# Nanobody replacements at the surface of a PemK/MazF family toxin

The target was a PemK/MazF family toxin from a type II toxin-antitoxin system of Alphaproteobacteria. The site lay on its C-terminal helical region and the neighboring strands and loops.

Target sequence: MAFDAVTTGSVIGYPYLWRREALAGETAGRKERPVAVAVRLVRPAGDQLILLAITTRQPSGGAGVEIPWPEKQRAGLDVDKRLWIIVSECNFDVVGLSFHLSPSAPLGRFSGSYMKVLREALAQAGGLSLSVSRLE

Starting nanobody (VHH): QVQLQESGGGLVQAGGSLRLSCAASGSISSNPLMGWYRQAPGKQRELLASITYAGNSLYADSVKDRFTISRDNAKNTVYLQINSLKPEDTAVYYCNSIQILRNGNPEDYWGQGTQVTVSS

In silico complex, binder last:
Amino acid sequence: MAFDAVTTGSVIGYPYLWRREALAGETAGRKERPVAVAVRLVRPAGDQLILLAITTRQPSGGAGVEIPWPEKQRAGLDVDKRLWIIVSECNFDVVGLSFHLSPSAPLGRFSGSYMKVLREALAQAGGLSLSVSRLE
Amino acid sequence: QVQLQESGGGLVQAGGSLRLSCAASGSISSNPLMGWYRQAPGKQRELLASITYAGNSLYADSVKDRFTISRDNAKNTVYLQINSLKPEDTAVYYCNSIQILRNGNPEDYWGQGTQVTVSS
Repeated sequence: MAFDAVTTGSVIGYPYLWRREALAGETAGRKERPVAVAVRLVRPAGDQLILLAITTRQPSGGAGVEIPWPEKQRAGLDVDKRLWIIVSECNFDVVGLSFHLSPSAPLGRFSGSYMKVLREALAQAGGLSLSVSRLE
Repeated sequence: QVQLQESGGGLVQAGGSLRLSCAASGSISSNPLMGWYRQAPGKQRELLASITYAGNSLYADSVKDRFTISRDNAKNTVYLQINSLKPEDTAVYYCNSIQILRNGNPEDYWGQGTQVTVSS
């Protein structure tokens, strides 16, 4: 099965496309950055992924969730930096159809309990309604 | 809970068009990500198009020239316009809604499907 190591809770390198960039007509993403796999939905023709950006820039209010030190360690992230997961937008991708997924191993994985916190924040911020499709 | 009801299928001649509708009901105030799939006999269900609440759409390469997805948020309804129909488009067409509930649970809702049959 393609990308079996990429599961819900995985942190992977990914050329995340910000909604602002997509609205300006960009399709490629400017750089690879760490992203969290919020959900991997099983599909016969290719699993669907909801991907959340990780950033060193503190977001406004409910737009992001700071990553606690133990979760940064589990995820293979730099524990010496303050990091946030953006929940006010996301990227949408499909395993079998995407050109953006890297064959590289995930950086690490968040705990199940933290993943529930993230998905609750995503639901509250409405980020799924502002998803950017990566099937280009 | 979300219930999805497809309509607009039927028998049509090759070269014809149909407009499929998917009405969403239930206590959910929005459906952030909705899509259309189809399943032909003996084949796997395949994604055709999806659309976000904000109106961003995507299409599978196989249909991008002939199919158009749209939505009317006031009616909680998503449409699929299918043009220049070919016999190979014969399938059951399914509506889908993907949501993340307030408790963080991902939910995956499907309609019962509507049959499209294209005669040559």

All structures and outcomes were computed, with each effect judged by comparing modelled interfaces, and none was measured. Residues are numbered sequentially along each chain, not by an antibody scheme. Each trial was made on, and compared with, the best design so far.

## The binder loops facing target residues 120 to 130

In trial 1, swapping in P32N and R102D was predicted to leave the binder weaker. In CDR1, P32 had rested against target L128 and S129, whereas asparagine only grazed L128. CDR3 position 102 stayed at the fringe of target E120 and A123, where an aspartate might be repelled by the glutamate. New hydrogen bonds, from binder N31 to the target L128 backbone and from binder N96 to target R43, did not compensate. The starting design was kept.

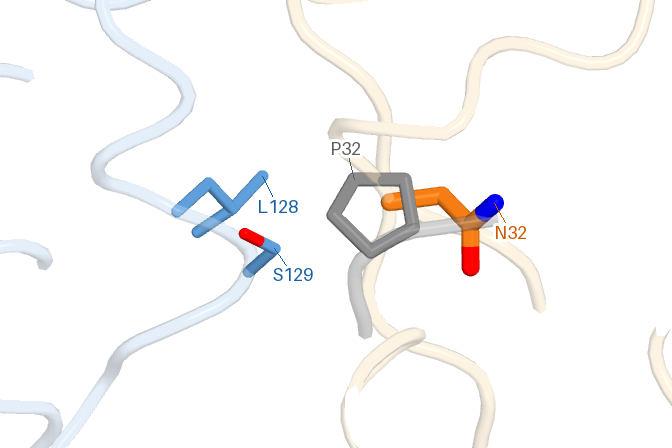
P32N beside target L128 and S129, with the old side chain gray, the new one orange and target residues blue. Dashes in these pictures mark polar contacts in a single prediction; the text counts only contacts that most of the models share.

Trial 2 changed the binder by A54N and L101F. What followed was a large predicted impairment, with no reliable placement on the target. A54 in CDR2 had lain lightly against target R19, S129 and L130, and L101 in CDR3 against A123. Both replacements added bulk, but such faint contacts did not reveal which mattered.

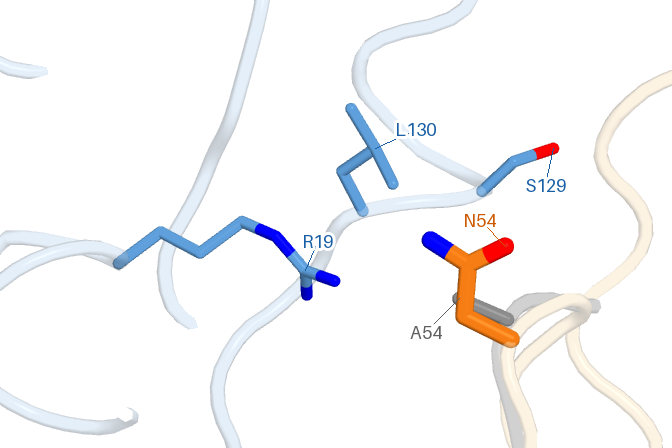
A54N overlaid on the earlier pose, with target R19, S129 and L130.

Model output for S50P with L101I, in trial 3, was severely impaired binding and an uncertain pose. Binder S50, at the start of CDR2, had only brushed target F92. Proline removes a backbone hydrogen-bond donor and could have distorted the strand, although the pairing left its role open.

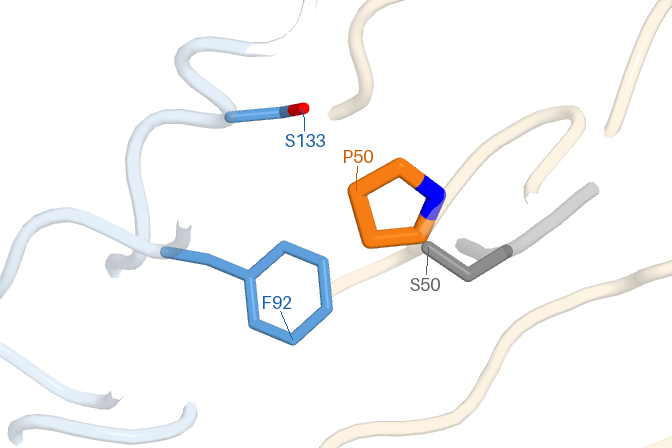
S50P with target F92 and S133.

Introducing P32L and R102H in trial 4 was expected to weaken binding greatly, and no dependable complex emerged. The binder gave up the compact proline next to target L128 and S129, and the arginine near E120. This pair, like that of trial 1, removed R102, so neither position could be blamed alone.

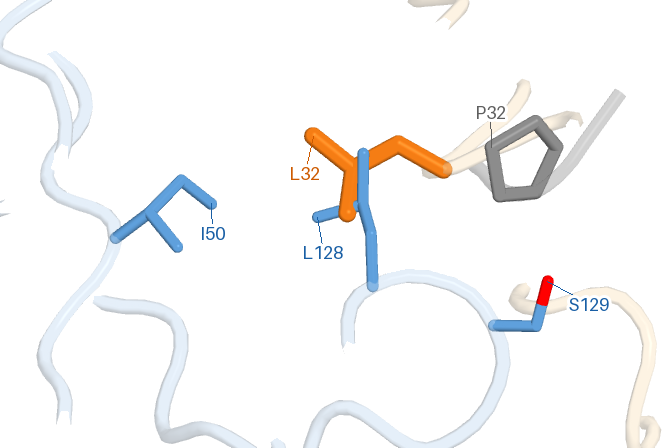
P32L overlaid on the earlier pose, with target I50, L128 and S129.

## The target's strands and the region around R43

Trial 5 combined Y53S and I98Q, and predicted binding fell sharply, leaving the pose unresolved. Binder Y53 had leaned on target S129, and I98 in CDR3 on L41. Serine offered far less surface than the ring, and glutamine would have set a polar amide against a hydrophobic residue. Either could have been costly.

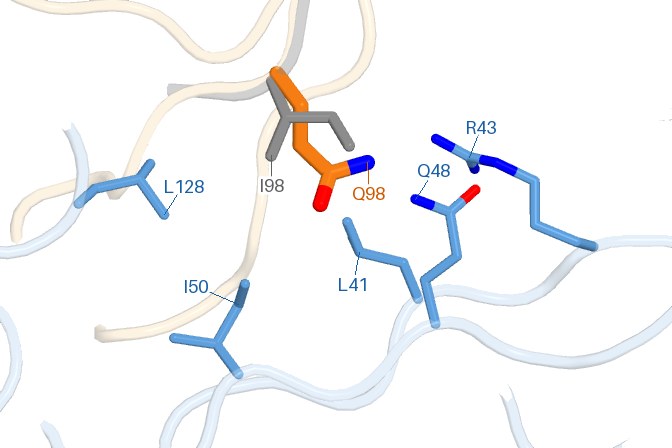
I98Q overlaid on the earlier pose, with target L41, R43, Q48, I50 and L128.

For P106M alone, trial 6 returned much poorer modelled binding, without a credible docking position. The CDR3 proline had sat against target V39. Because methionine is also nonpolar, the loss suggested that the ring's compact shape or its restraint of the loop mattered.

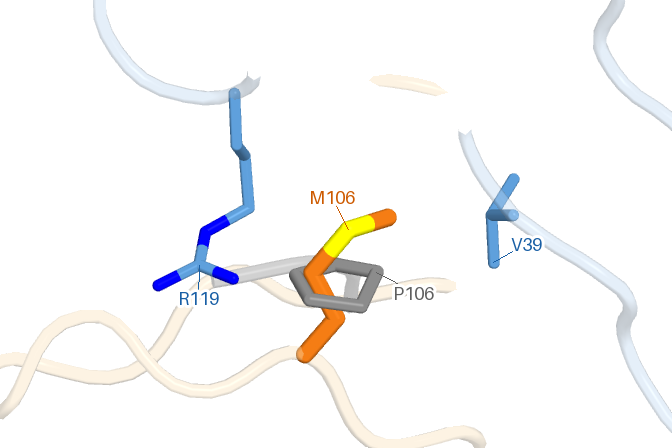
P106M with target V39 and R119.

Swapping in L101I by itself, in trial 7, left a far weaker predicted binder that could not be placed with confidence. The leucine's slight contact with target A123 did not explain this, though branching closer to the backbone may have disturbed CDR3. This replacement was enough to account for trial 3, leaving the effect of S50P unknown.

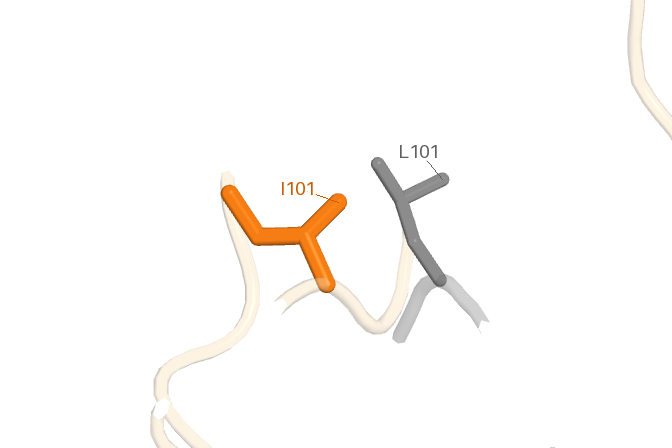
L101I overlaid on the earlier pose, with no target residue near enough to draw.

Trial 8 changed CDR1 by L33F. The result was a steep predicted loss of binding and no trustworthy pose. The leucine had nestled against target F92 and L128, and a larger, rigid ring probably did not fit that space.

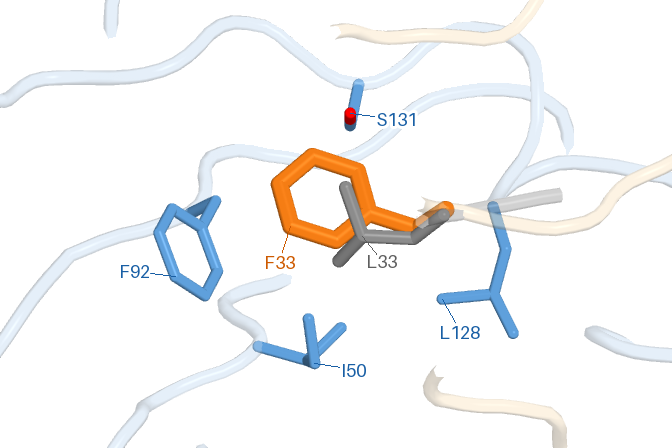
L33F with target I50, F92, L128 and S131.

The model's output for Y53R with D108E, in trial 9, was greatly impaired binding, again with an unsettled complex. D108 in CDR3 had formed a salt bridge with target R43. Glutamate kept the charge but added length, which may have spoiled the geometry, while arginine replaced the ring beside target S129. Their effects were not separated, and the starting design remained the best design so far.

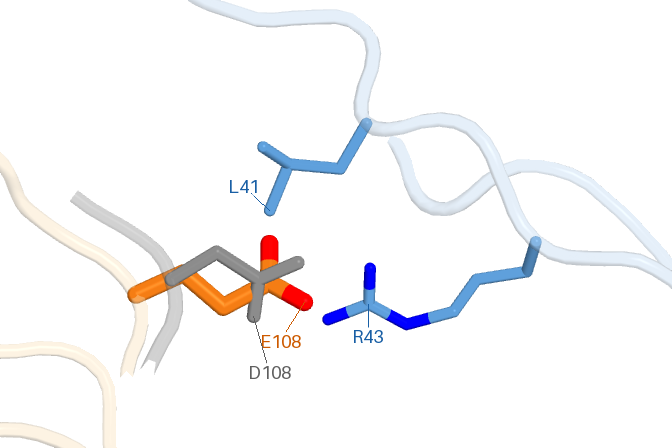
D108E overlaid on the earlier pose, with target L41 and R43.

## CDR2 and the target's C-terminal stretch

In trial 10, swapping in N56S was predicted to make the binder stronger. The asparagine had skimmed target R19 and S131, and serine retained only the light touch on S131. Elsewhere, binder I100 gained contact with target L122. The local contacts explained little, though a smaller side chain may have let the binder settle more closely. N56S was carried forward.

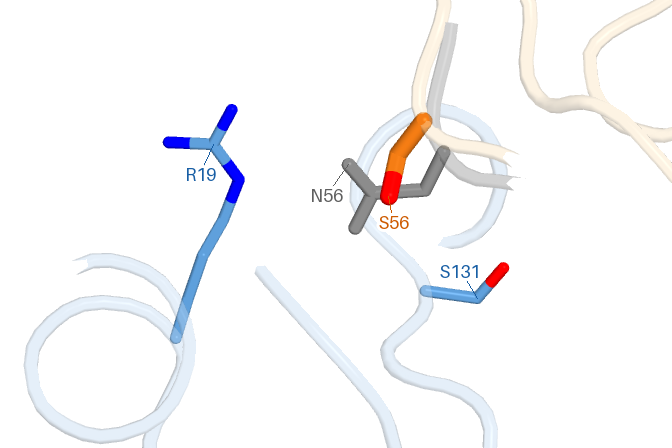
N56S with target R19 and S131.

Trial 11 altered this new design by S56R and N105T. Predicted binding suffered badly, and the binder had no well-defined position. S56 had been marginally in contact with target S131, and N105 in CDR3 with K116. A long, charged arginine may have crowded the space that suited serine, but N105T could also have contributed.

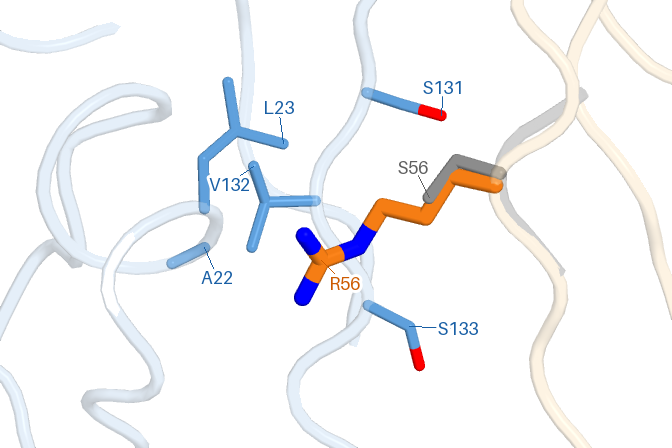
S56R overlaid on the earlier pose, with target A22, L23, S131, V132 and S133.

Modelling T52V with Y53F, in trial 12, gave much weaker binding. Binder T52 had hydrogen-bonded to the backbone of target S129, whereas valine, lacking the hydroxyl, lay against F92. Position 53 went from grazing target S129 to resting on L130. Binder P32 lost target S129, binder L47 lost F92, and binder Q44 lost its bond to the P44 backbone. The T52 hydroxyl may have held the binder in register, although it was not removed alone.

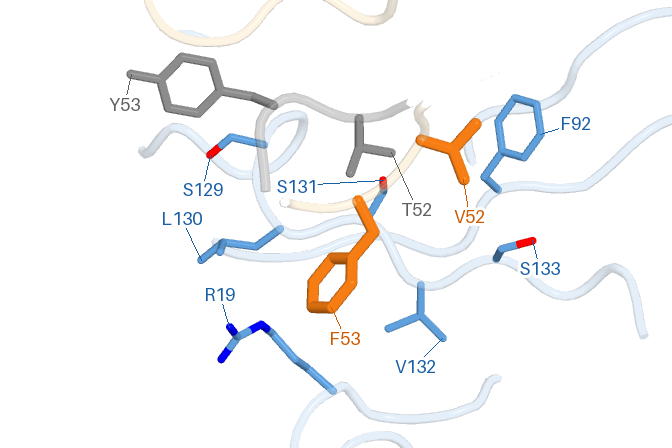
T52V and Y53F, with the old binder overlaid on the new pose, near target R19, F92 and S129 through S133.

Installing L58W and I98F in trial 13 yielded a stronger predicted binder. In CDR2, L58 had contacted target F92 and S133. Tryptophan left F92 but covered S133, L135 and E136 and hydrogen-bonded to the L135 backbone. At position 98, phenylalanine extended the contact with target L41 to V39 and L128, plausibly filling a hydrophobic patch more completely. Binder L47 lost its contact with target F92. Both replacements were retained, with the credit shared between them.

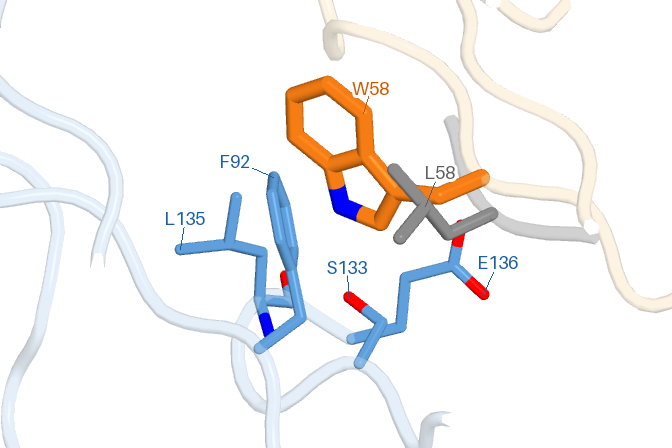
L58W with target F92, S133, L135 and E136.

## The CDR3 tip and the flanking loops

Trial 14 changed the binder by N103K, which brought a large predicted impairment and no convincing pose. Binder N103 had made a backbone hydrogen bond with target K116. Lysine could in principle keep that bond, so the loss more likely reflected positive charge near target K116 and R119, or a turn that favored asparagine.

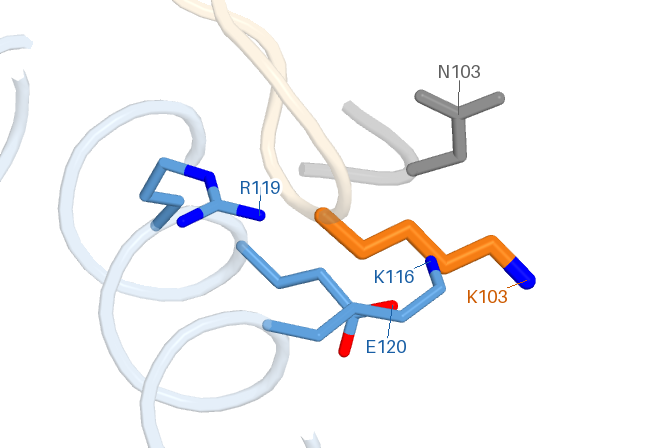
N103K overlaid on the earlier pose, with target K116, R119 and E120.

Model output for W58N with N105D, in trial 15, was essentially unaltered binding. Asparagine 58 lost target E136 and the bond to the L135 backbone, but lay against F92, S133 and L135. Aspartate 105 turned a glancing contact with target K116 into a salt bridge, while binder P32 lost L128 and S129. Gains and losses may have cancelled, and neither replacement was adopted.

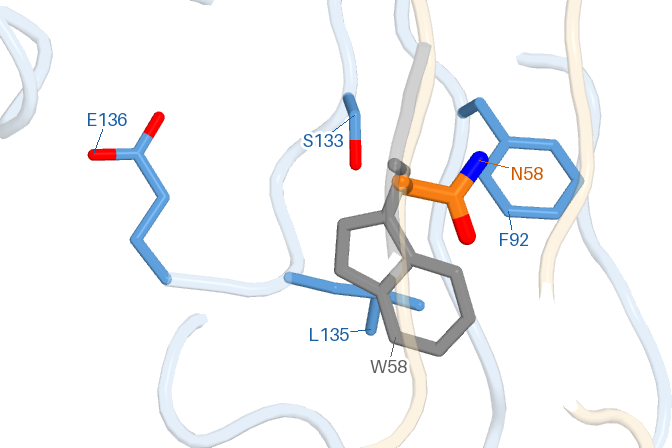
W58N in trial 15, with target F92, S133, L135 and E136.

In trial 16, swapping in P32N and W58N was predicted to strengthen binding. Asparagine 58 gave up target L135 and E136, met F92 and hydrogen-bonded to S133. Asparagine 32 lost target S129 and only skimmed L128, but its neighbors moved in. Binder S30 made a backbone hydrogen bond with target S129, and N31 settled against A123 and L128. Binder L33 lost target L128, and I100 lost L122. Removing proline may have freed CDR1 to rearrange. Since P32N had also appeared in the weaker variant of trial 1, its value seemed to depend on the accompanying residues. Both replacements were kept.

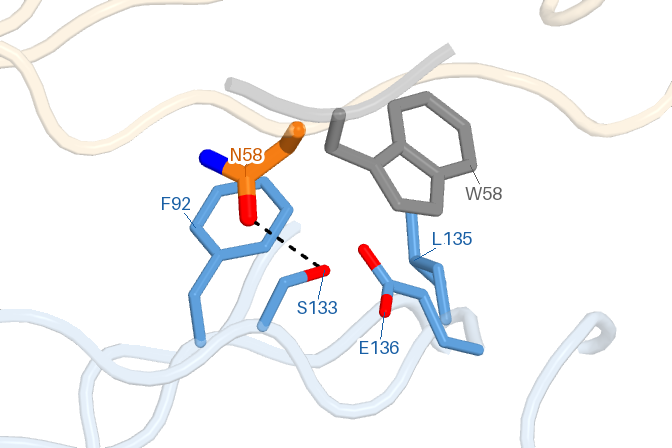
W58N in trial 16, with target F92, S133, L135 and E136.

## What this target wants from a binder

The best design overall came from trial 16 and differed from the start by P32N, N56S, L58N and I98F. Its modelled interface was confident, and it was predicted to bind far better than the starting nanobody.

Final sequence: QVQLQESGGGLVQAGGSLRLSCAASGSISSNNLMGWYRQAPGKQRELLASITYAGSSNYADSVKDRFTISRDNAKNTVYLQINSLKPEDTAVYYCNSFQILRNGNPEDYWGQGTQVTVSS

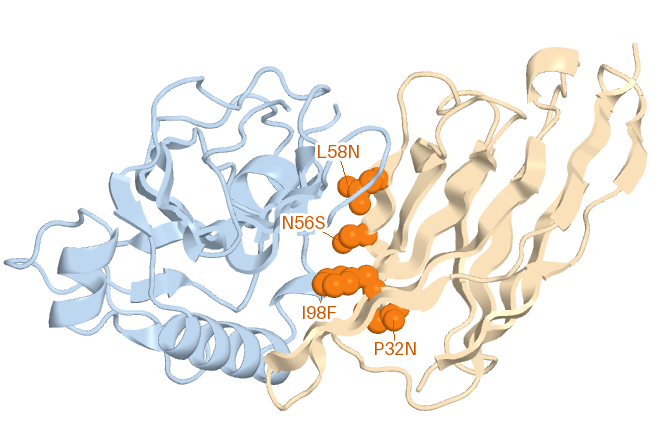
The final complex, with the target pale blue, the binder pale orange and side chains that differ from the start as orange spheres.

The predictions favored hydrophobic side chains matched in size to the target's nonpolar face: phenylalanine at binder position 98 over V39, L41 and L128, and leucine at 33 against F92. Along the target's C-terminal stretch, they favored small polar residues. Binder N31 bonded to the L128 backbone, T52 and S56 to the S129 backbone, and N58 to S133, although position 58 also accepted tryptophan.

Target R43 was held by the charge of binder D108, hydrogen bonds from Y37 and N96, and the ring of W110, with Q44 engaging target P44 nearby. Binder I100 and N103 through N105 met the helix at target R119 and K116.

The clearest things to avoid, each predicted to be very damaging alone, were L33F, L101I, N103K and P106M. Paired replacements also cautioned against removing the T52 hydroxyl, putting a polar residue at 98, enlarging 54 or 56, and lengthening D108.